Antibody Fv designs against cytochrome c, class II, from Halorhodospira

Target, cytochrome c, class II (Halorhodospira): MRRLMTTTLALATGCLLAGTTMAQSDEEQIEYRQAVLTVIGGNFGPMGDMAQGEIDYDAERFARNAQRVADLSRMGLEGFEGGPHSGDTDAKTAIWDEWEEFEQGMADFEAAARELAEATEGGEQDLSDIQGPFMQVAESCQACHDNYRDN
Starting antibody Fv, heavy chain (HC) and light chain (LC), each numbered sequentially from its own first residue: VH: EVQLVESGGDLVKPGGSLKLSCAASGFTFSSYSMSWVRQTPDKRLEWVATIKDDGSKKYYPDTVKGRFTISRDNAKNTLYLQMSSLKSEDTAMYYCTRDNENYRSDLGGFDYWGQGTSVTVSS VL: NIMMTQSPSSLAVSAGEKVTMNCKSSQSPSDDIFGIRLAAWYQQKPGQSPKLLIYWNSIRYSGVPDRFTGSGSGTDFTLTISSVQTEDLAVYYCHQITLSRHRTFGGGTKLEIK

Every structure and every outcome on this page is computed by a structure prediction model; none has been tested in an experiment.

Given LC p.Gly35Asp in CDR-L1 and LC p.His102Thr in CDR-L3, the first mutant is expected to surpass the parent sequence in binding the target. Gly35 only grazes target Gln52, whereas Asp35 forms a hydrogen bond to it through its backbone. Residue 102 has no lasting contact with the target as either His or Thr. The new bond may help, but the two mutations are not separated, and the Asp side chain itself has no visible role. Both mutations enter the parent sequence.

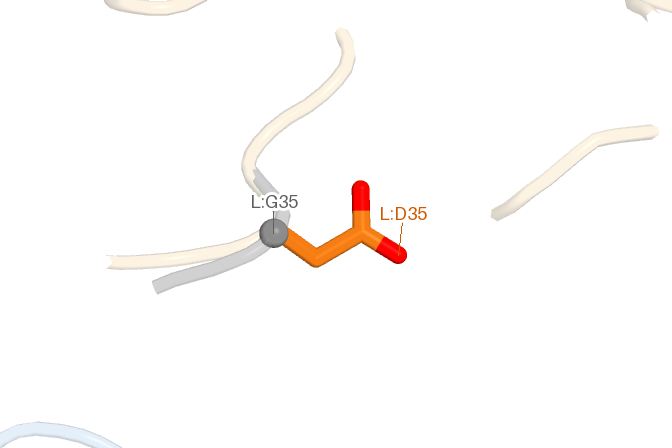
Close-up of LC p.Gly35Asp, in which the old side chain is gray, the new one is orange and target residues would be blue, though none is close enough to be drawn. Each close-up shows one of several predicted models, with close polar atoms joined by dashes; the text counts only contacts that most of the models share.

It would seem that HC p.Leu107Lys in CDR-H3 together with LC p.Trp56Leu in CDR-L2 leaves predicted affinity for the target far lower. In the parent, HC Leu107 lies against target Met135 and Glu139, and LC Trp56 covers target Gln131 and Met135. The model cannot place this mutant reliably, so there are no new contacts to read. A likely reason is lost nonpolar cover around Met135, since Lys brings a charge and Leu is smaller than Trp. The parent sequence is unchanged.

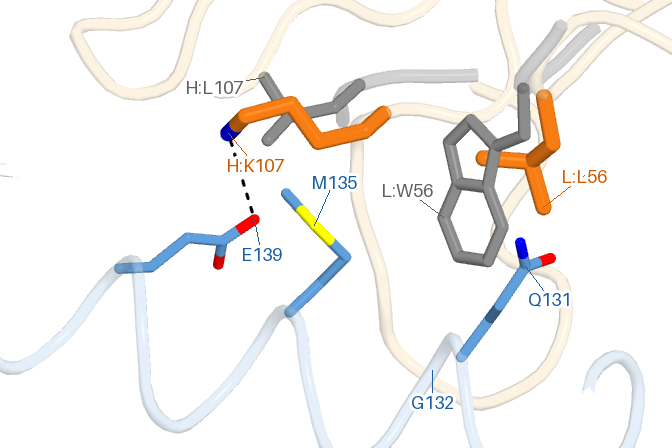
Close-up of LC p.Trp56Leu and HC p.Leu107Lys, with target Gln131, Gly132, Met135 and Glu139.

Following HC p.Ser105Thr in CDR-H3 with LC p.Ile33Pro and LC p.Leu38Phe in CDR-L1, the modelled complex is about as stable as the parent's. HC Ser105 has a hydrogen bond to target Glu139, and Thr105 keeps only slight contact with Met135 and Glu139. LC Ile33 gives up its packing against target Cys141, Gln142 and His145 and its backbone hydrogen bond to Gln142; Pro33 merely brushes Phe44. LC Phe38, by contrast, reaches Ala51 and Gln52 as well as the Met135 that Leu38 already covers. These gains and losses may offset each other. The parent sequence stays as it is.

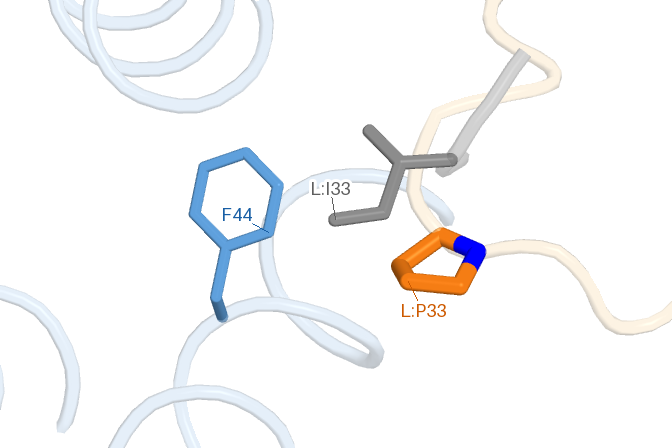
Close-up of LC p.Ile33Pro, the old binder laid onto the new pose, with target Phe44.

Given HC p.Ser105Tyr and LC p.Ile33Arg, the next mutant is expected to fall short of the parent sequence in binding the target. HC Tyr105 replaces the Ser hydrogen bond to target Glu139 with one to Glu115, and it also lies against Gly132, Pro133 and Gln136. LC Arg33 loses all of Ile33's contacts and only skims target Gly41 and Gly42. The whole pose shifts, and HC Leu107 no longer touches Glu139. Arg33 appears to be a large charged residue without a partner, which may outweigh what Tyr105 gains, though the pair is not separated. Neither mutation is kept.

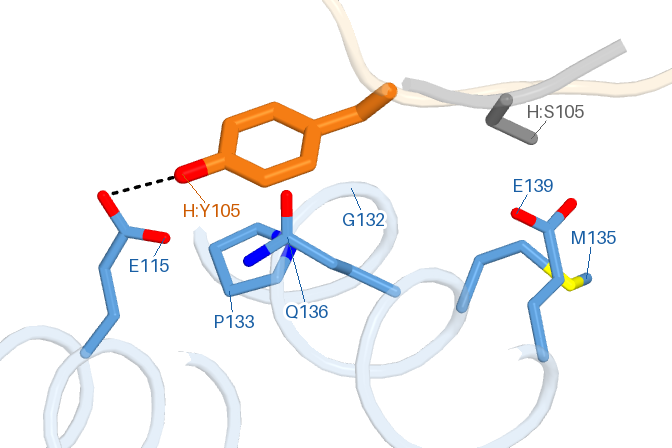
Close-up of HC p.Ser105Tyr, with target Glu115, Gly132, Pro133, Met135, Gln136 and Glu139.

It would seem that HC p.Ser105Gly, LC p.Ile36Leu in CDR-L1 and LC p.Trp56Ser together leave predicted affinity lower. HC Gly105 loses the hydrogen bond to target Glu139 and comes only marginally near Gln136. LC Leu36 keeps Ile36's contacts with target Gln52 and Phe134 and adds Gly48 and Met135. LC Ser56 exchanges Trp56's broad packing on Gln131 and Met135 for a hydrogen bond to Gln131. The shrinkage at HC 105 and LC 56 is the probable cost, but the three mutations cannot be told apart. The parent sequence stands.

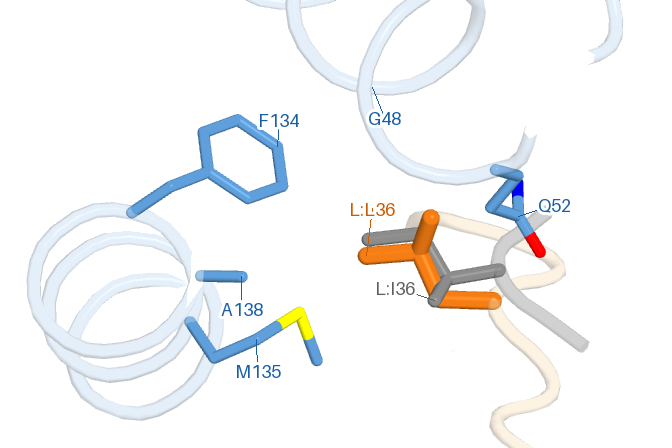
Close-up of LC p.Ile36Leu, with target Gly48, Gln52, Phe134, Met135 and Ala138.

Following HC p.Ser105Val, made alone, the complex with the target is predicted to be more stable. Val105 gives up the Ser hydrogen bond to target Glu139 but settles against Gly132, Met135, Gln136 and Glu139. HC Asp106 also no longer sits close to the like-charged Glu139, and LC Trp56 gains a side-chain hydrogen bond to the backbone of Ala51. Because nothing else changes in the sequence, the gain belongs to this mutation; a compact nonpolar side chain seems to suit the surface beside Met135. Val105 joins the parent sequence.

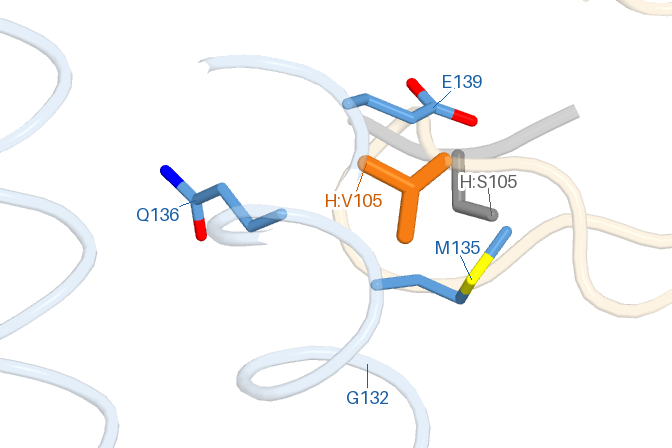
Close-up of HC p.Ser105Val, with target Gly132, Met135, Gln136 and Glu139.

Given LC p.Ser100Asp in CDR-L3, the mutant is expected to fall short of the parent sequence in binding the target. Neither Ser100 nor Asp100 holds a lasting contact with the target, so the contacts do not explain this result. Ser100 remains.

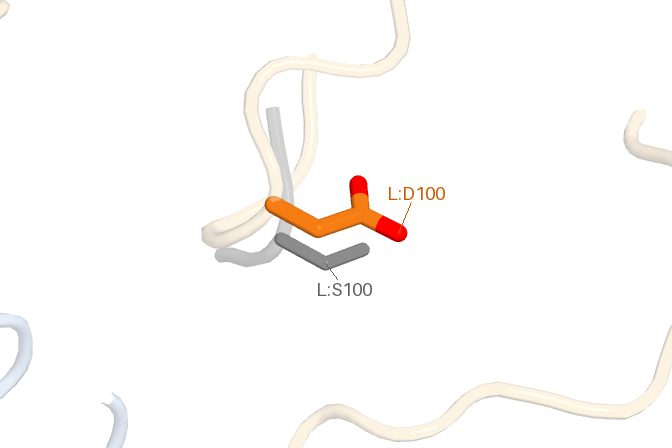
Close-up of LC p.Ser100Asp, with no target residue close enough to be drawn.

It would seem that LC p.Phe34Leu with LC p.Leu38Phe, both in CDR-L1, leaves predicted affinity for the target lower. Phe34 lies against target Phe44 and Cys141; Leu34 keeps Phe44 and swaps Cys141 for Ala138. Leu38 has only a light touch on Met135, while Phe38 covers both Gln52 and Met135. On contacts alone the mutant looks no poorer, so the cause is unclear. Both mutations are dropped.

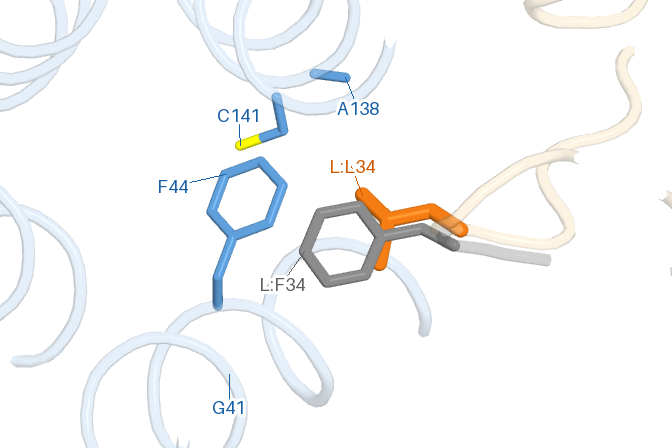
Close-up of LC p.Phe34Leu, with target Gly41, Phe44, Ala138 and Cys141.

Following HC p.Leu107Tyr, LC p.Ile33Pro and LC p.Phe34Leu, the complex with the target is predicted to be more stable. HC Leu107 rests against target Gln131 in the parent; Tyr107 instead covers Met135 and Glu139 and hydrogen-bonds to Glu139. LC Pro33 again loses Ile33's contacts, keeping a faint one with Phe44 and Gly45, while LC Leu34 now reaches Ala138, Cys141, Gln142 and His145. There are losses too: HC Val105 leaves Met135 and Gln136, and LC Asp35 loses its backbone bond to Gln52. Tyr may suit position 107 because it offers both an aromatic ring and a polar hydroxyl, but the credit is shared by three mutations. All three enter the parent sequence.

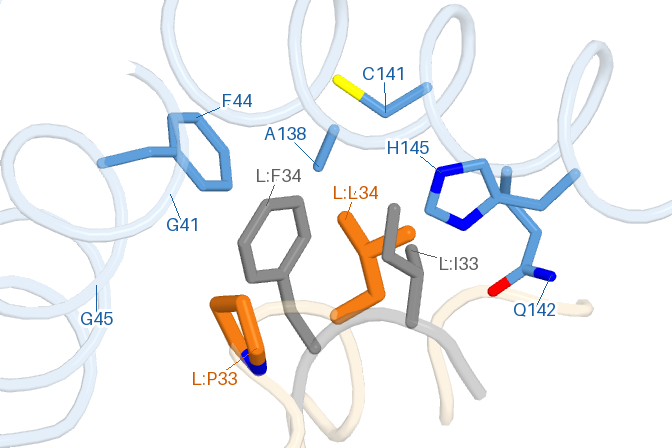
Close-up of LC p.Phe34Leu and LC p.Ile33Pro, with target Gly41, Phe44, Gly45, Ala138, Cys141, Gln142 and His145.

Given HC p.Glu101Leu and HC p.Arg104Asn in CDR-H3 with LC p.Leu38Phe, the mutant is expected to surpass the parent sequence in binding the target. HC Glu101 and Arg104 have no lasting contacts; Leu101 lies against target Gln131, and Asn104 just meets Gln136. LC Phe38 spreads over Ala51, Gln52 and Met135, where Leu38 has only faint contact. Elsewhere, HC Lys52 forms a salt bridge with Glu139, and HC Tyr103 gains packing on Pro133 and a backbone hydrogen bond to Gln136. The added nonpolar surface is a plausible contributor, with no single mutation isolated. All three are carried forward.

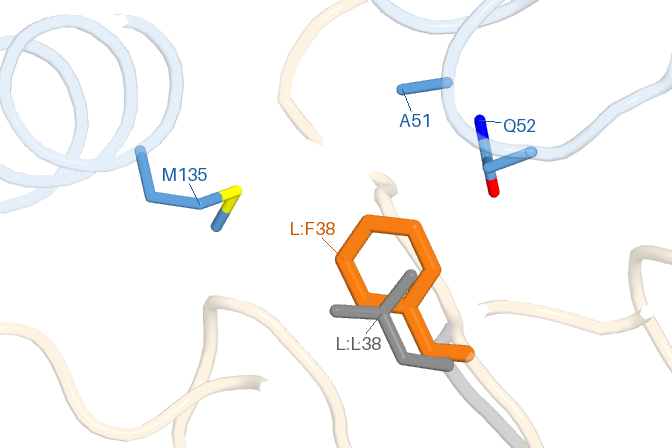
Close-up of LC p.Leu38Phe, with target Ala51, Gln52 and Met135.

It would seem that LC p.Pro33Gly, made alone, leaves predicted affinity for the target lower. Pro33 now sits against target Gly41, and Gly33 has no steady contact. HC Tyr107 also loses both its hydrogen bond to and its packing on Glu139, and LC Ile36 leaves Phe44. Gly has no side chain and is more flexible than Pro, which may loosen this loop. Pro33 stays.

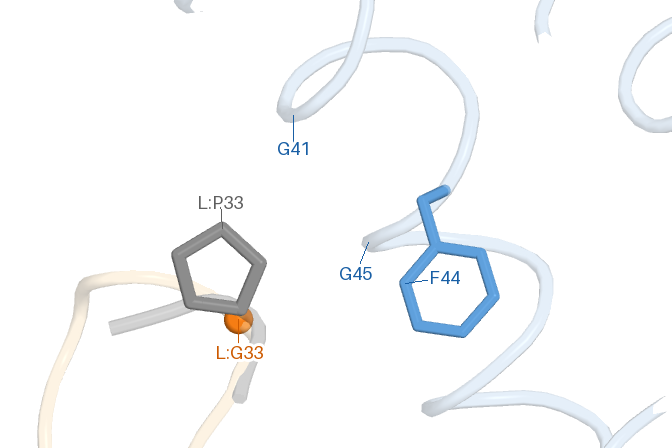
Close-up of LC p.Pro33Gly, with target Gly41, Phe44 and Gly45.

Following HC p.Asp106Arg in CDR-H3, LC p.Leu34Lys and LC p.Leu99Tyr in CDR-L3, the complex with the target is predicted to be far less stable. In the parent, HC Asp106 lies near the like-charged target Glu139, LC Leu34 packs against Phe44, Cys141 and His145, and LC Leu99 covers Ala138 and Gln142. The model finds no dependable pose for the mutant. Arg106 might be thought to favor Glu139, but any such benefit does not rescue the group; a charged Lys34 in a largely nonpolar spot is one likely problem. The parent sequence is unchanged.

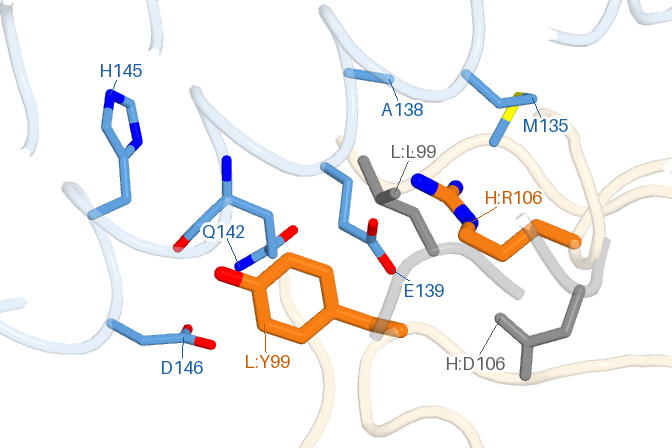
Close-up of LC p.Leu99Tyr and HC p.Asp106Arg, the variant laid onto the earlier design's pose, with target Met135, Ala138, Glu139, Gln142, His145 and Asp146.

Given HC p.Tyr103Phe, LC p.Arg37Glu and LC p.Leu99Gln, the mutant is expected to fall far short of the parent sequence in binding the target. HC Tyr103 hydrogen-bonds to target Glu115, packs against Glu115, Gly132, Pro133 and Gln136, and makes a backbone hydrogen bond to Gln136. LC Arg37 bonds to Gln52 through its backbone, and LC Leu99 covers Ala138 and Gln142. Again the mutant's pose is too uncertain to interpret. Phe lacks the hydroxyl needed for Tyr103's side-chain hydrogen bond, and Gln99 is more polar than Leu; either may matter. None of the three is kept.

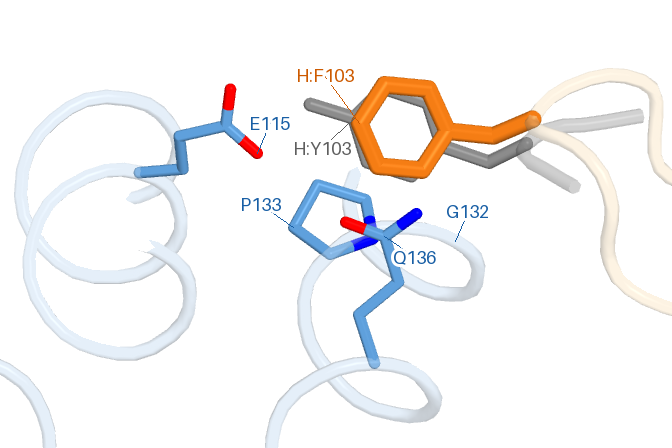
Close-up of HC p.Tyr103Phe, with target Glu115, Gly132, Pro133 and Gln136.

It would seem that HC p.Tyr107His, made alone, leaves predicted affinity for the target far lower. His107 still touches target Met135 and hydrogen-bonds to Glu139, but it loses the packing on Glu139. Farther away, HC Leu101 leaves Gln131, LC Leu34 leaves Phe44, and LC Tyr55 loses its hydrogen bond to Gln131, while LC Trp56, Ile59 and Ser73 pick up new contacts. His is a smaller aromatic residue than Tyr, which may account for part of the drop, though not clearly for its size. Tyr107 stays.

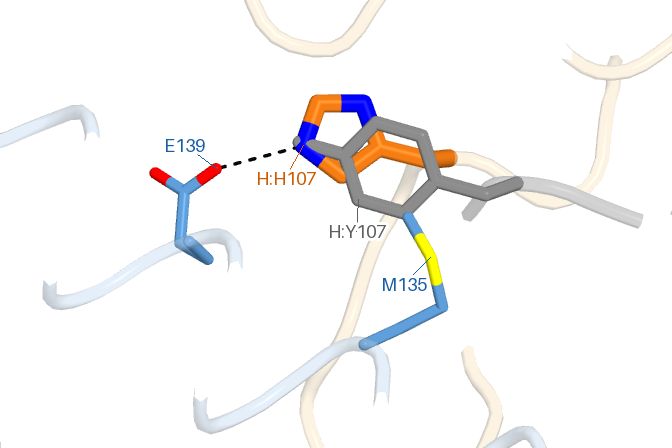
Close-up of HC p.Tyr107His, with target Met135 and Glu139.

Following LC p.Ile59Glu in CDR-L2, the complex with the target is predicted to be far less stable. Ile59 has only slight contact with target Leu127 and Gln131, and Glu59 keeps just the one with Gln131. HC Tyr107 loses its hydrogen bond and packing on Glu139, and HC Val105 leaves Gln136. A negative charge beside nonpolar Leu127 is a plausible fault, but such a small local change does not fully explain so large a drop. Ile59 stays.

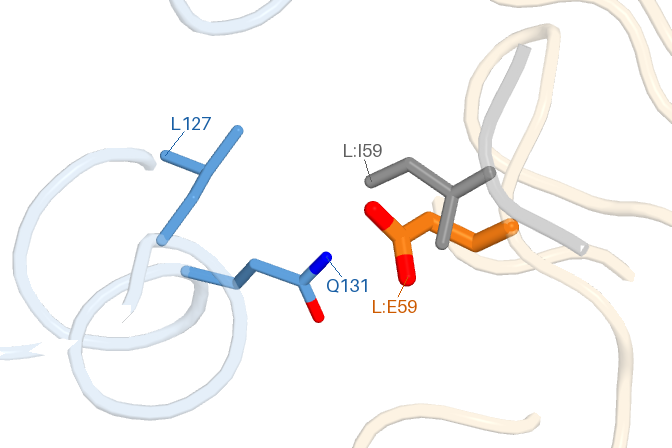
Close-up of LC p.Ile59Glu, with target Leu127 and Gln131.

The best design overall is therefore the mutant that brought in HC p.Glu101Leu, HC p.Arg104Asn and LC p.Leu38Phe. It also carries HC p.Ser105Val, HC p.Leu107Tyr, LC p.Ile33Pro, LC p.Phe34Leu, LC p.Gly35Asp and LC p.His102Thr, and it is predicted to bind far better than the starting antibody.

Best design, HC and LC: VH: EVQLVESGGDLVKPGGSLKLSCAASGFTFSSYSMSWVRQTPDKRLEWVATIKDDGSKKYYPDTVKGRFTISRDNAKNTLYLQMSSLKSEDTAMYYCTRDNLNYNVDYGGFDYWGQGTSVTVSS VL: NIMMTQSPSSLAVSAGEKVTMNCKSSQSPSDDPLDIRFAAWYQQKPGQSPKLLIYWNSIRYSGVPDRFTGSGSGTDFTLTISSVQTEDLAVYYCHQITLSRTRTFGGGTKLEIK

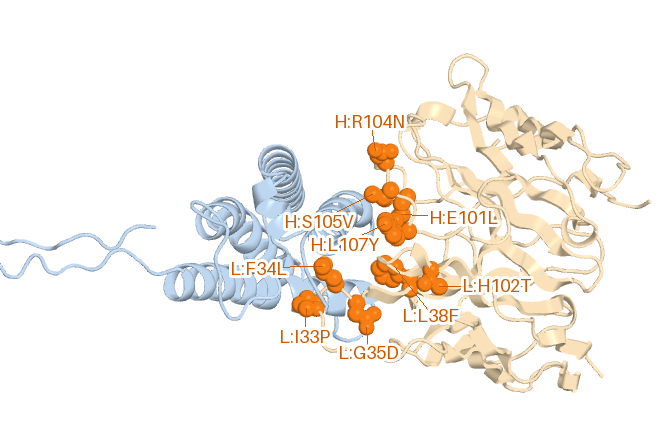
The whole final complex, with the target pale blue, the binder pale orange and the side chains that differ from the start shown as orange spheres.

The predictions favor a binder that covers target Met135 with nonpolar and aromatic side chains and meets the acidic Glu139 beside it with polar or positive ones. At HC 105, Val is the clearest choice, since it improves the design alone. At HC 107, Tyr serves both Met135 and Glu139; His is far worse alone, and Lys appears in a failed pair. HC Tyr103 reaches Glu115 and Pro133, and HC Lys52 and LC Arg101 each form a salt bridge with Glu139.

On the light chain, the evidence favors keeping Trp56, because both mutants that replace it do worse, though always in company. Leu99 likewise looks worth keeping, with the same doubt. Pro33 is preferred to Gly in a direct comparison. Leu34 and Phe38 work in the final design, yet together they accompany a loss in an earlier parent, so their value seems to depend on context.

What to avoid is mainly charge near the nonpolar patches: Glu at LC 59 is far worse alone, while Arg at LC 33 and Lys at LC 34 occur only in losing groups. Asp at LC 100 is also unfavorable, for reasons the contacts do not show. HC Asp106 remains close to like-charged Glu139, and whether a different residue there would help is still open, because Arg has been tried only alongside other mutations.